Scientist: The target is a CopY family transcriptional regulator from Micrococcales: MPTNPRNRLGDLERAVMELLWTTDRSHPDGITVREVHDRIGLERGLAYTTLMTVLDRMAKKGLVNRQRDGRAWRYTAASSREELTSETLHHTLGELAGDERRSALLHFLDESTPQELEELRAALAELERRRPDAAVDSDGSSDGSSHVSSGESSGDTPSPVRHRVS

The starting minibinder is: PDFADFLAKLSDENLAMIEEVIEGMPEASEDEFYDQLEELHDRLSESVGEDLEDAMPEFLESLEAMYHRIKAAQQ

Predicted structure:
């Protein structure tokens, strides 16, 4: 069987994660293989042993946590949907060289709807409110842009951060 | 399928557990069988190295098929 990277979910793995995310409130301790089989396996015609094996592999990949509850294992998602999505984006972008990354981002933006672009802009604005030091170029505004903020620390040396102890 | 190489590398304790599962199949309800299979899977997963990990899903499927064949013959 081909091996799926941790940051790229197969169809069945995605279905299991969606189930775990949607049941985390009603089953805070997790769900069993029997419960996964009842909700996903039967409708997909999957054998019980197939789900046993998939869940074990997902645990080994760090996608789910498991804990013993009496005689059965219970599985919970190891990360939120947002956390796993962020990891996948970082992994995908991190595999690209600088020029390739920029080109991919421009392609993504060029294919985005105006609503998606506004969502991205709003998310950047919220990040800037939460982490002012992490701000990047927003809208290309020249209001003391981040491009000029790097010049005063001895920036050509690899040594201290600008929070140097005096 | 021939699991002789897989079985030859298991501990006596794991072999005894597999034997208990097989011997119990005629009497086990479906729920009881799958509980036993989950425990067996967990035990074997701790015991076998990566070189046998690929054979384990096929072995468990063969036990599942055996169980259903036995139960079908009882009807």
């Amino acid at each position: 069987m081909p091996t799926n990277p941790r940051n790229r979910l197969g169809d069945l793995e995605r279905a299991v994660m969606e189930l775990l995310w949607t049941t985390d409130r009603s089953h805070p301790d997790g769900i069993t293989v029997r419960e996964v089989h009842d909700r996903i396996g039967l409708e997909r015609g999957l054998a019980y042993t197939t789900l046993m094996t998939v869940l074990d592999r997902m645990a080994k990949k760090g996608l789910v946590n498991r804990q013993r509850d009496g005689r059965a294992w219970r599985y919970t998602a190891a990360s939120s949907r947002e956390e796993l999505t962020s990891e996948t984006l970082h992994h995908t972008l991190g595999e690209l060289a600088g020029d390739e990354r920029r080109s991919a981002l421009l392609h993504f933006l060029d294919e985005s709807t105006p609503q998606e672009l506004e969502e991205l802009r709003a998310a950047l604005a919220e990040l800037e409110r939460r982490r002012p030091d992490a701000a990047v170029d927003s809208d290309g505004s020249s209001d003391g842009s981040s491009h000029v903020s790097s010049g005063e620390s001895s920036g050509d040396t690899p040594s201290p951060v600008r929070h140097r102890v005096s | 399928p021939d699991f002789a190489d897989f079985l030859a590398k298991l501990s006596d304790e794991n072999l005894a557990m597999i034997e208990e599962v097989i011997e119990g199949m005629p009497e086990a309800s479906e729920d009881e069988f799958y509980d036993q299979l989950e425990e067996l899977h967990d035990r074997l997963s701790e015991s076998v190295g990566e070189d046998l990990e690929d054979a384990m899903p096929e072995f468990l499927e063969s036990l599942e098929a055996m169980y259903h064949r036995i139960k079908a013959a009882q009807q």

All structures and binding effects here are computed predictions, not experimental measurements.

Does the binder mutant Glu64Gln retain, exceed or fall short of the starting design's binding?

Colleague: It is predicted to fall short. Glu64, on binder helix 4, rests against target Thr49 and hydrogen-bonds to it. With glutamine, no reliable pose emerges. The side chains are similar in size, so the negative charge probably matters. The starting design remains our template.

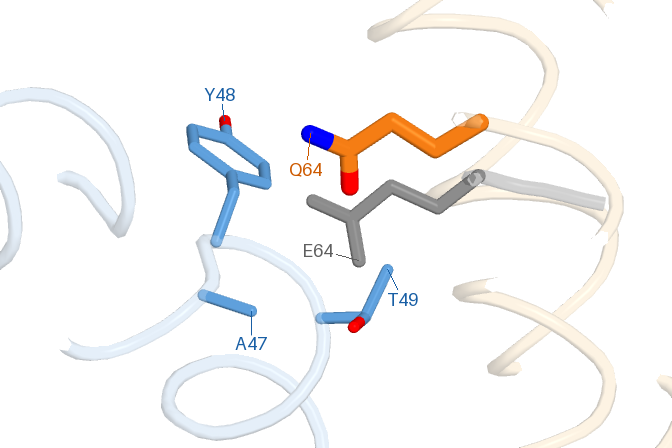
Glu64Gln near target Ala47, Tyr48 and Thr49, with the old side chain gray, the new one orange and target residues blue. In every panel, a dashed line is a polar contact in that particular model; the text goes by what most predictions agree on, which may be fewer bonds.

Scientist: True or false: Met66Arg changes the template's binding very little.

Colleague: False; predicted binding improves. Neither side chain at this helix 4 position keeps in touch with the target, so the contacts don't explain the gain. Met66Arg joins the template.

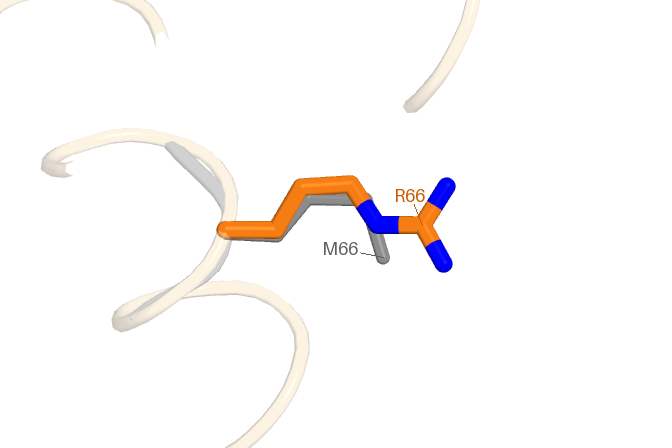
Met66Arg, with the old binder overlaid on the new pose and no target residue near enough to draw.

Scientist: Does the Glu30Arg mutant lose affinity?

Colleague: Yes, a large loss is predicted. Glu30, on binder helix 3, only grazes target Arg34, yet the mutant cannot be placed with confidence. Arginine may repel Arg34, which also pairs with binder Asp31 and Asp35. We keep Glu30.

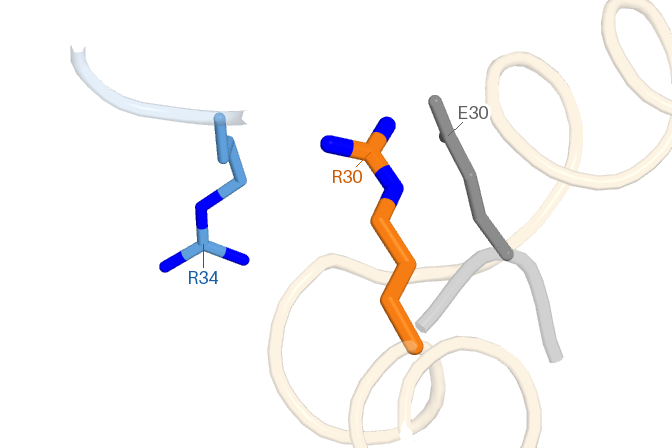
Glu30Arg beside target Arg34.

Scientist: Does Glu61Ala match, beat or trail the template?

Colleague: It matches it in predicted binding. Glu61, on helix 4, lies against target Ala47, whereas alanine just brushes target Thr49. The Ala47 contact seems dispensable, and the template is unchanged.

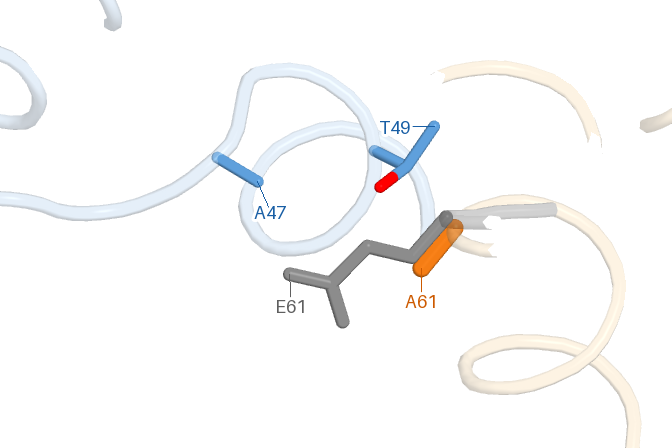
Glu61Ala with target Ala47 and Thr49.

Scientist: At the same position, is it true that Glu61Asp makes little difference?

Colleague: No; modelled binding deteriorates. Aspartate trades the packing on target Ala47 for a hydrogen bond to target Thr49, while binder Leu37 and Glu64 lose their contacts with that threonine. Since alanine is tolerated, shortening alone is an unlikely cause; aspartate may compete with Glu64 for Thr49. The mutation is dropped.

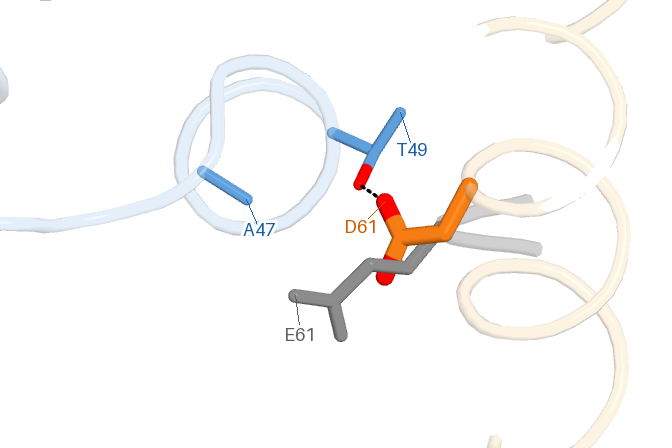
Glu61Asp with target Ala47 and Thr49.

Scientist: Does Asp42Arg cost affinity?

Colleague: No, computed affinity is preserved. Asp42, on helix 3, forms a salt bridge with target Arg66 and leans on target Trp73. Arginine keeps the ring contact but loses the bridge and approaches the positive target Arg68. Binder Glu38 exchanges contacts with target Val33 and Tyr48 for ones with Trp73 and Tyr75, and binder Ser45 gains a hydrogen bond to target Lys60. That rearrangement may compensate. The template keeps Asp42.

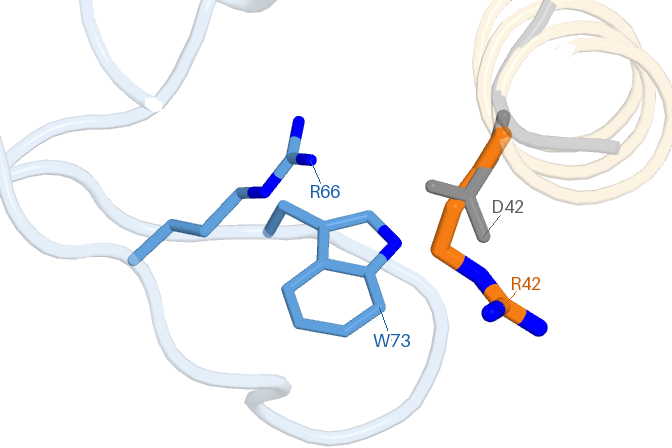
Asp42Arg alongside target Arg66 and Trp73.

Scientist: Does Glu53Phe retain, exceed or fall short of the template's binding?

Colleague: It is predicted to retain it. Glu53, on helix 4, only skims target Arg57 and Lys60, while phenylalanine packs against target Thr53, Asp56 and Arg57. New hydrogen bonds appear elsewhere, but binder Leu37 and Glu64 let go of target Thr49. The gains and losses may cancel, and Glu53 stays.

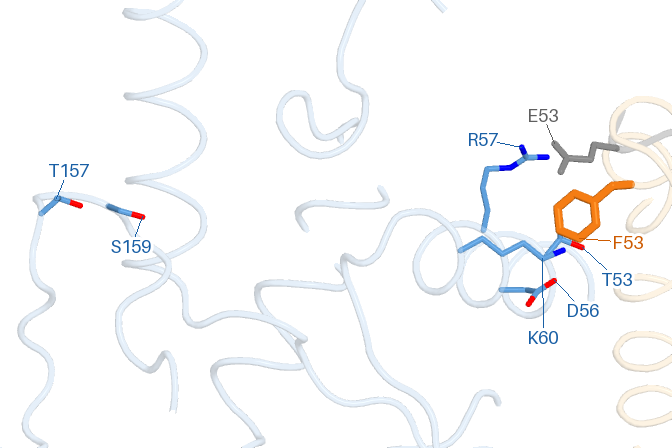
Glu53Phe among target Thr53, Asp56, Arg57 and Lys60.

Scientist: True or false: Glu58Tyr has little effect on binding.

Colleague: True, as modelled. Neither glutamate nor tyrosine at this helix 4 position makes a lasting target contact, so the ring apparently adds nothing. The template stands.

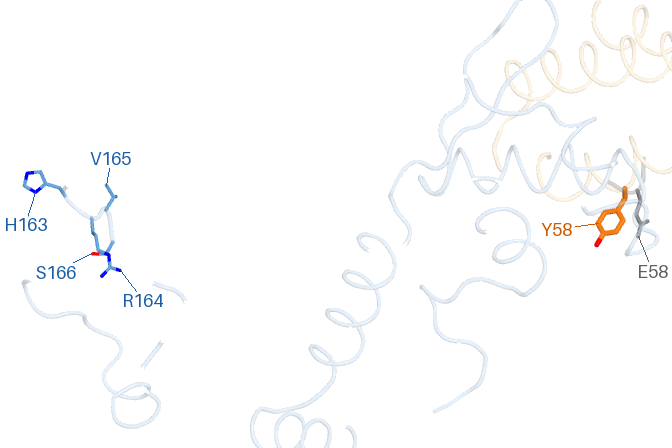
Glu58Tyr with target His163, Arg164, Val165 and Ser166.

Scientist: Is affinity lost with Glu50Asn?

Colleague: No, it is expected to hold. This helix 4 position has no stable target partner, whether charged or neutral. Binder Glu38 stops packing against target Tyr48, at no evident cost. We keep Glu50.

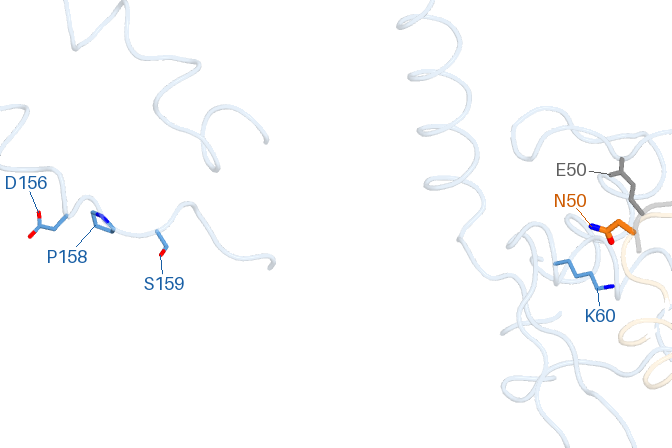
Glu50Asn with target Lys60, Asp156, Pro158 and Ser159.

Scientist: Does Ser45Asn equal, surpass or fall below the template?

Colleague: It surpasses it in predicted binding, by a wide margin. On helix 3, both serine and asparagine hydrogen-bond to target Asp56, and the mutant loses binder Leu37's contact with target Thr49. The longer amide might reach Asp56 with better geometry, but the contacts don't account for so large a gain. Ser45Asn is carried forward.

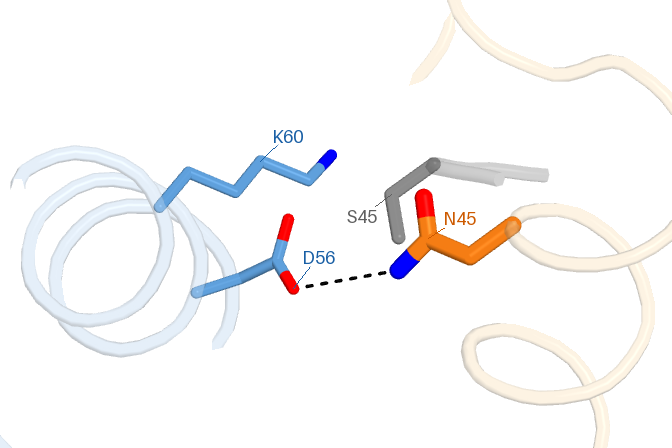
Ser45Asn beside target Asp56 and Lys60.

Scientist: True or false: Phe33Leu + His41Gln + Glu61Ala leaves binding much as it is.

Colleague: False; computed binding improves. His41, on helix 3, touches target Met52, Thr53 and Asp56, and glutamine keeps Met52 and Asp56. Binder position 33 has no steady partner before or after, and position 61 still just brushes target Thr49. Binder Glu64 gains packing against target Tyr48, which may help. Glu61Ala alone is neutral on an earlier template, and no single mutation can take the credit here. All three enter the template.

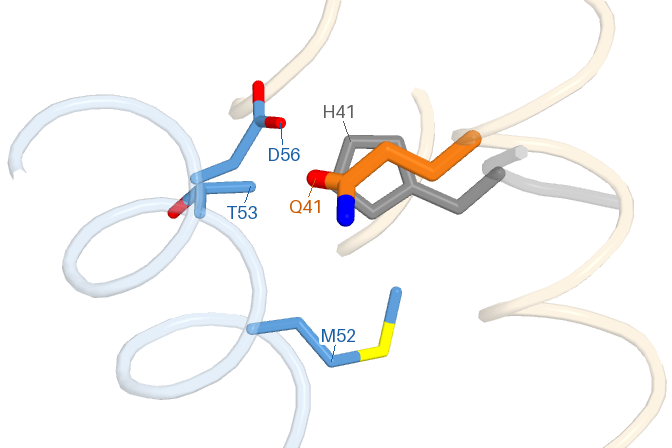
His41Gln with target Met52, Thr53 and Asp56.

Scientist: Does Asp5Glu + Gln36Asp + Pro57Ala lose affinity?

Colleague: No, predicted affinity is preserved. Position 5, on binder helix 1, stays out of the interface. On helix 3, Asp36 forms a salt bridge with target Arg71 that glutamine lacks, and on helix 4, Ala57 rests on target Thr53 as proline does. Binder Asp54 gains a bridge to target Arg57, but binder Leu60 leaves target Thr49. The extra charge pairs bring no net benefit, so the template stays.

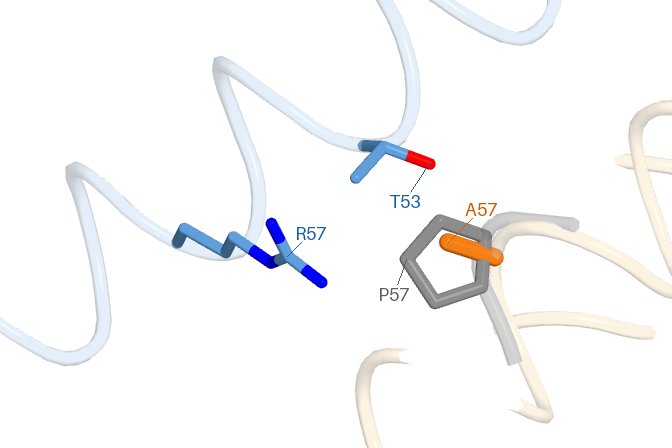
Pro57Ala near target Thr53 and Arg57.

Scientist: Does Gly24Asn + Gln36Asp + His68Asp retain, exceed or fall short of the template's binding?

Colleague: It retains it, by prediction. Binder positions 24, on helix 2, and 68, on helix 4, have no persistent target contact either way. Here Asp36 scarcely reaches target Arg71, suggesting that its salt bridge is fragile. None of these is kept.

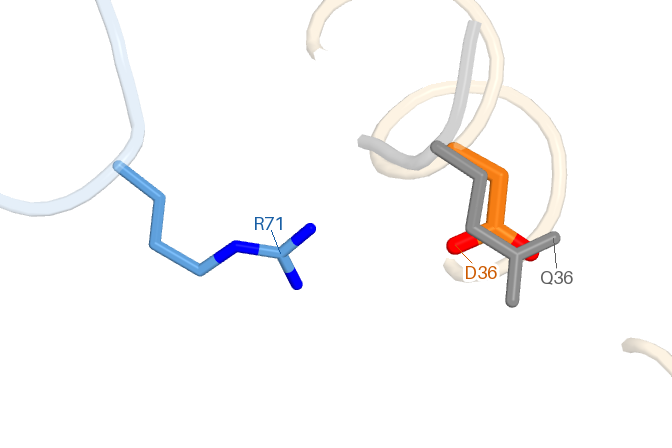
Gln36Asp near target Arg71.

Scientist: Is it true that Arg43Phe + Asn45Ser + Pro57Ala changes binding very little?

Colleague: True, in the prediction. Binder Asn45 hydrogen-bonds to target Asp56 and Lys60, and serine holds neither. Binder position 43 stays uninvolved, and Ala57 keeps the contact with target Thr53. As in the other Pro57Ala mutant, binder Gln41 bonds to the backbone of target Met52 and binder Asp54 pairs with target Arg57. These may offset the losses, so asparagine's advantage seems to depend on context. The template is unchanged.

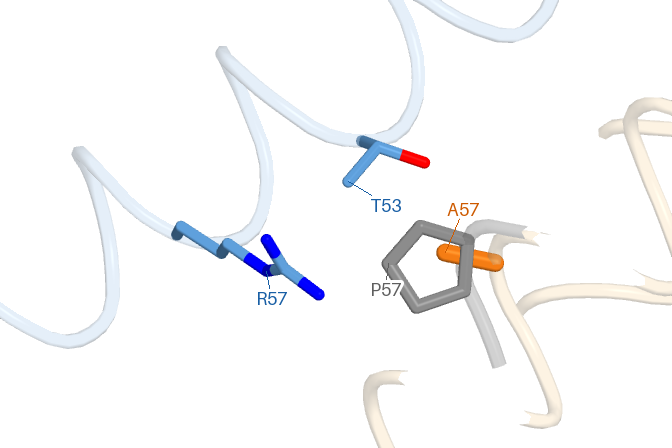
Pro57Ala with target Thr53 and Arg57.

Scientist: Does Gln41Ile + Leu60His + Glu64Phe give up affinity?

Colleague: Yes, modelled affinity drops sharply. In the template, Gln41 lies against target Met52 and Asp56, and Leu60 against target Thr49. Binder Glu64 hydrogen-bonds to the backbone of target Tyr48 and Thr49 and to the Thr49 side chain. The mutant has no trustworthy pose. Phenylalanine cannot make those bonds, which fits the Glu64Gln result, but any of the three mutations could contribute. All are discarded.

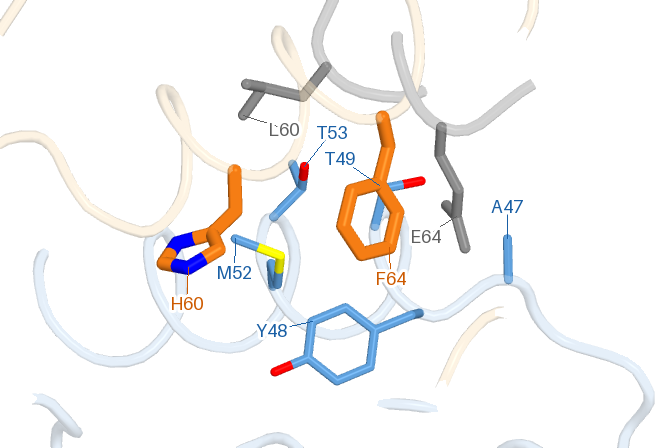
Glu64Phe and Leu60His with target Ala47, Tyr48, Thr49, Met52 and Thr53.

Scientist: Does Met56Arg match, beat or trail the template?

Colleague: It matches it in expected binding. Met56, on helix 4, has no regular target contact, while arginine sits near the like charge of target Lys60. Binder Asn45 loses its bond to that lysine, and binder Asp42 its bridge to target Arg66. New links from binder Gln41 to target Met52 and from binder Asp54 to target Arg57 may balance this. Met56 stays.

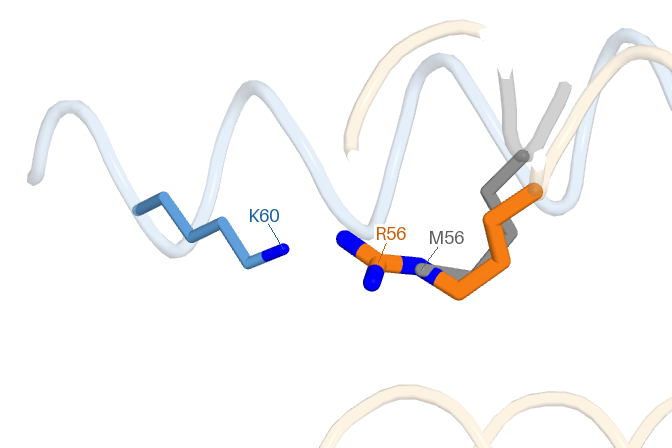
Met56Arg near target Lys60.

Scientist: Which design is best overall?

Colleague: The one carrying Phe33Leu + His41Gln + Ser45Asn + Glu61Ala + Met66Arg. It is predicted to bind far better than the start, with a confidently modelled interface: PDFADFLAKLSDENLAMIEEVIEGMPEASEDELYDQLEELQDRLNESVGEDLEDAMPEFLASLEARYHRIKAAQQ

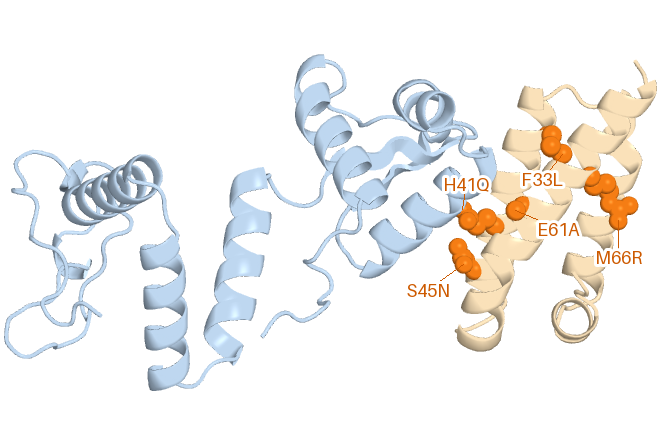
The final complex, with the target pale blue, the binder pale orange and side chains that differ from the start as orange spheres.

Scientist: What does this target want from a binder?

Colleague: The predictions favor an acidic face on helices 3 and 4. Binder Asp31 and Asp35 pair with target Arg34, Glu39 with target Arg68, Asp42 with target Arg66 and Arg68, and Glu53 with target Arg57 and Lys60, although positions 42 and 53 tolerate replacement. Binder Tyr34, Leu37, Glu38 and Gln41 supply a ring and carbon chains to cover target Tyr48 and Met52, while binder Pro57 and Leu60 offer nonpolar surfaces to target Thr53 and Thr49.

They also favor glutamate at binder position 64, accepting hydrogen bonds from target Tyr48 and Thr49, and, depending on context, asparagine at 45, facing target Asp56 and Lys60. Binder Arg66 helps for reasons the contacts don't show. They argue against arginine at binder position 30, aspartate at 61, and giving up the carboxylate at 64.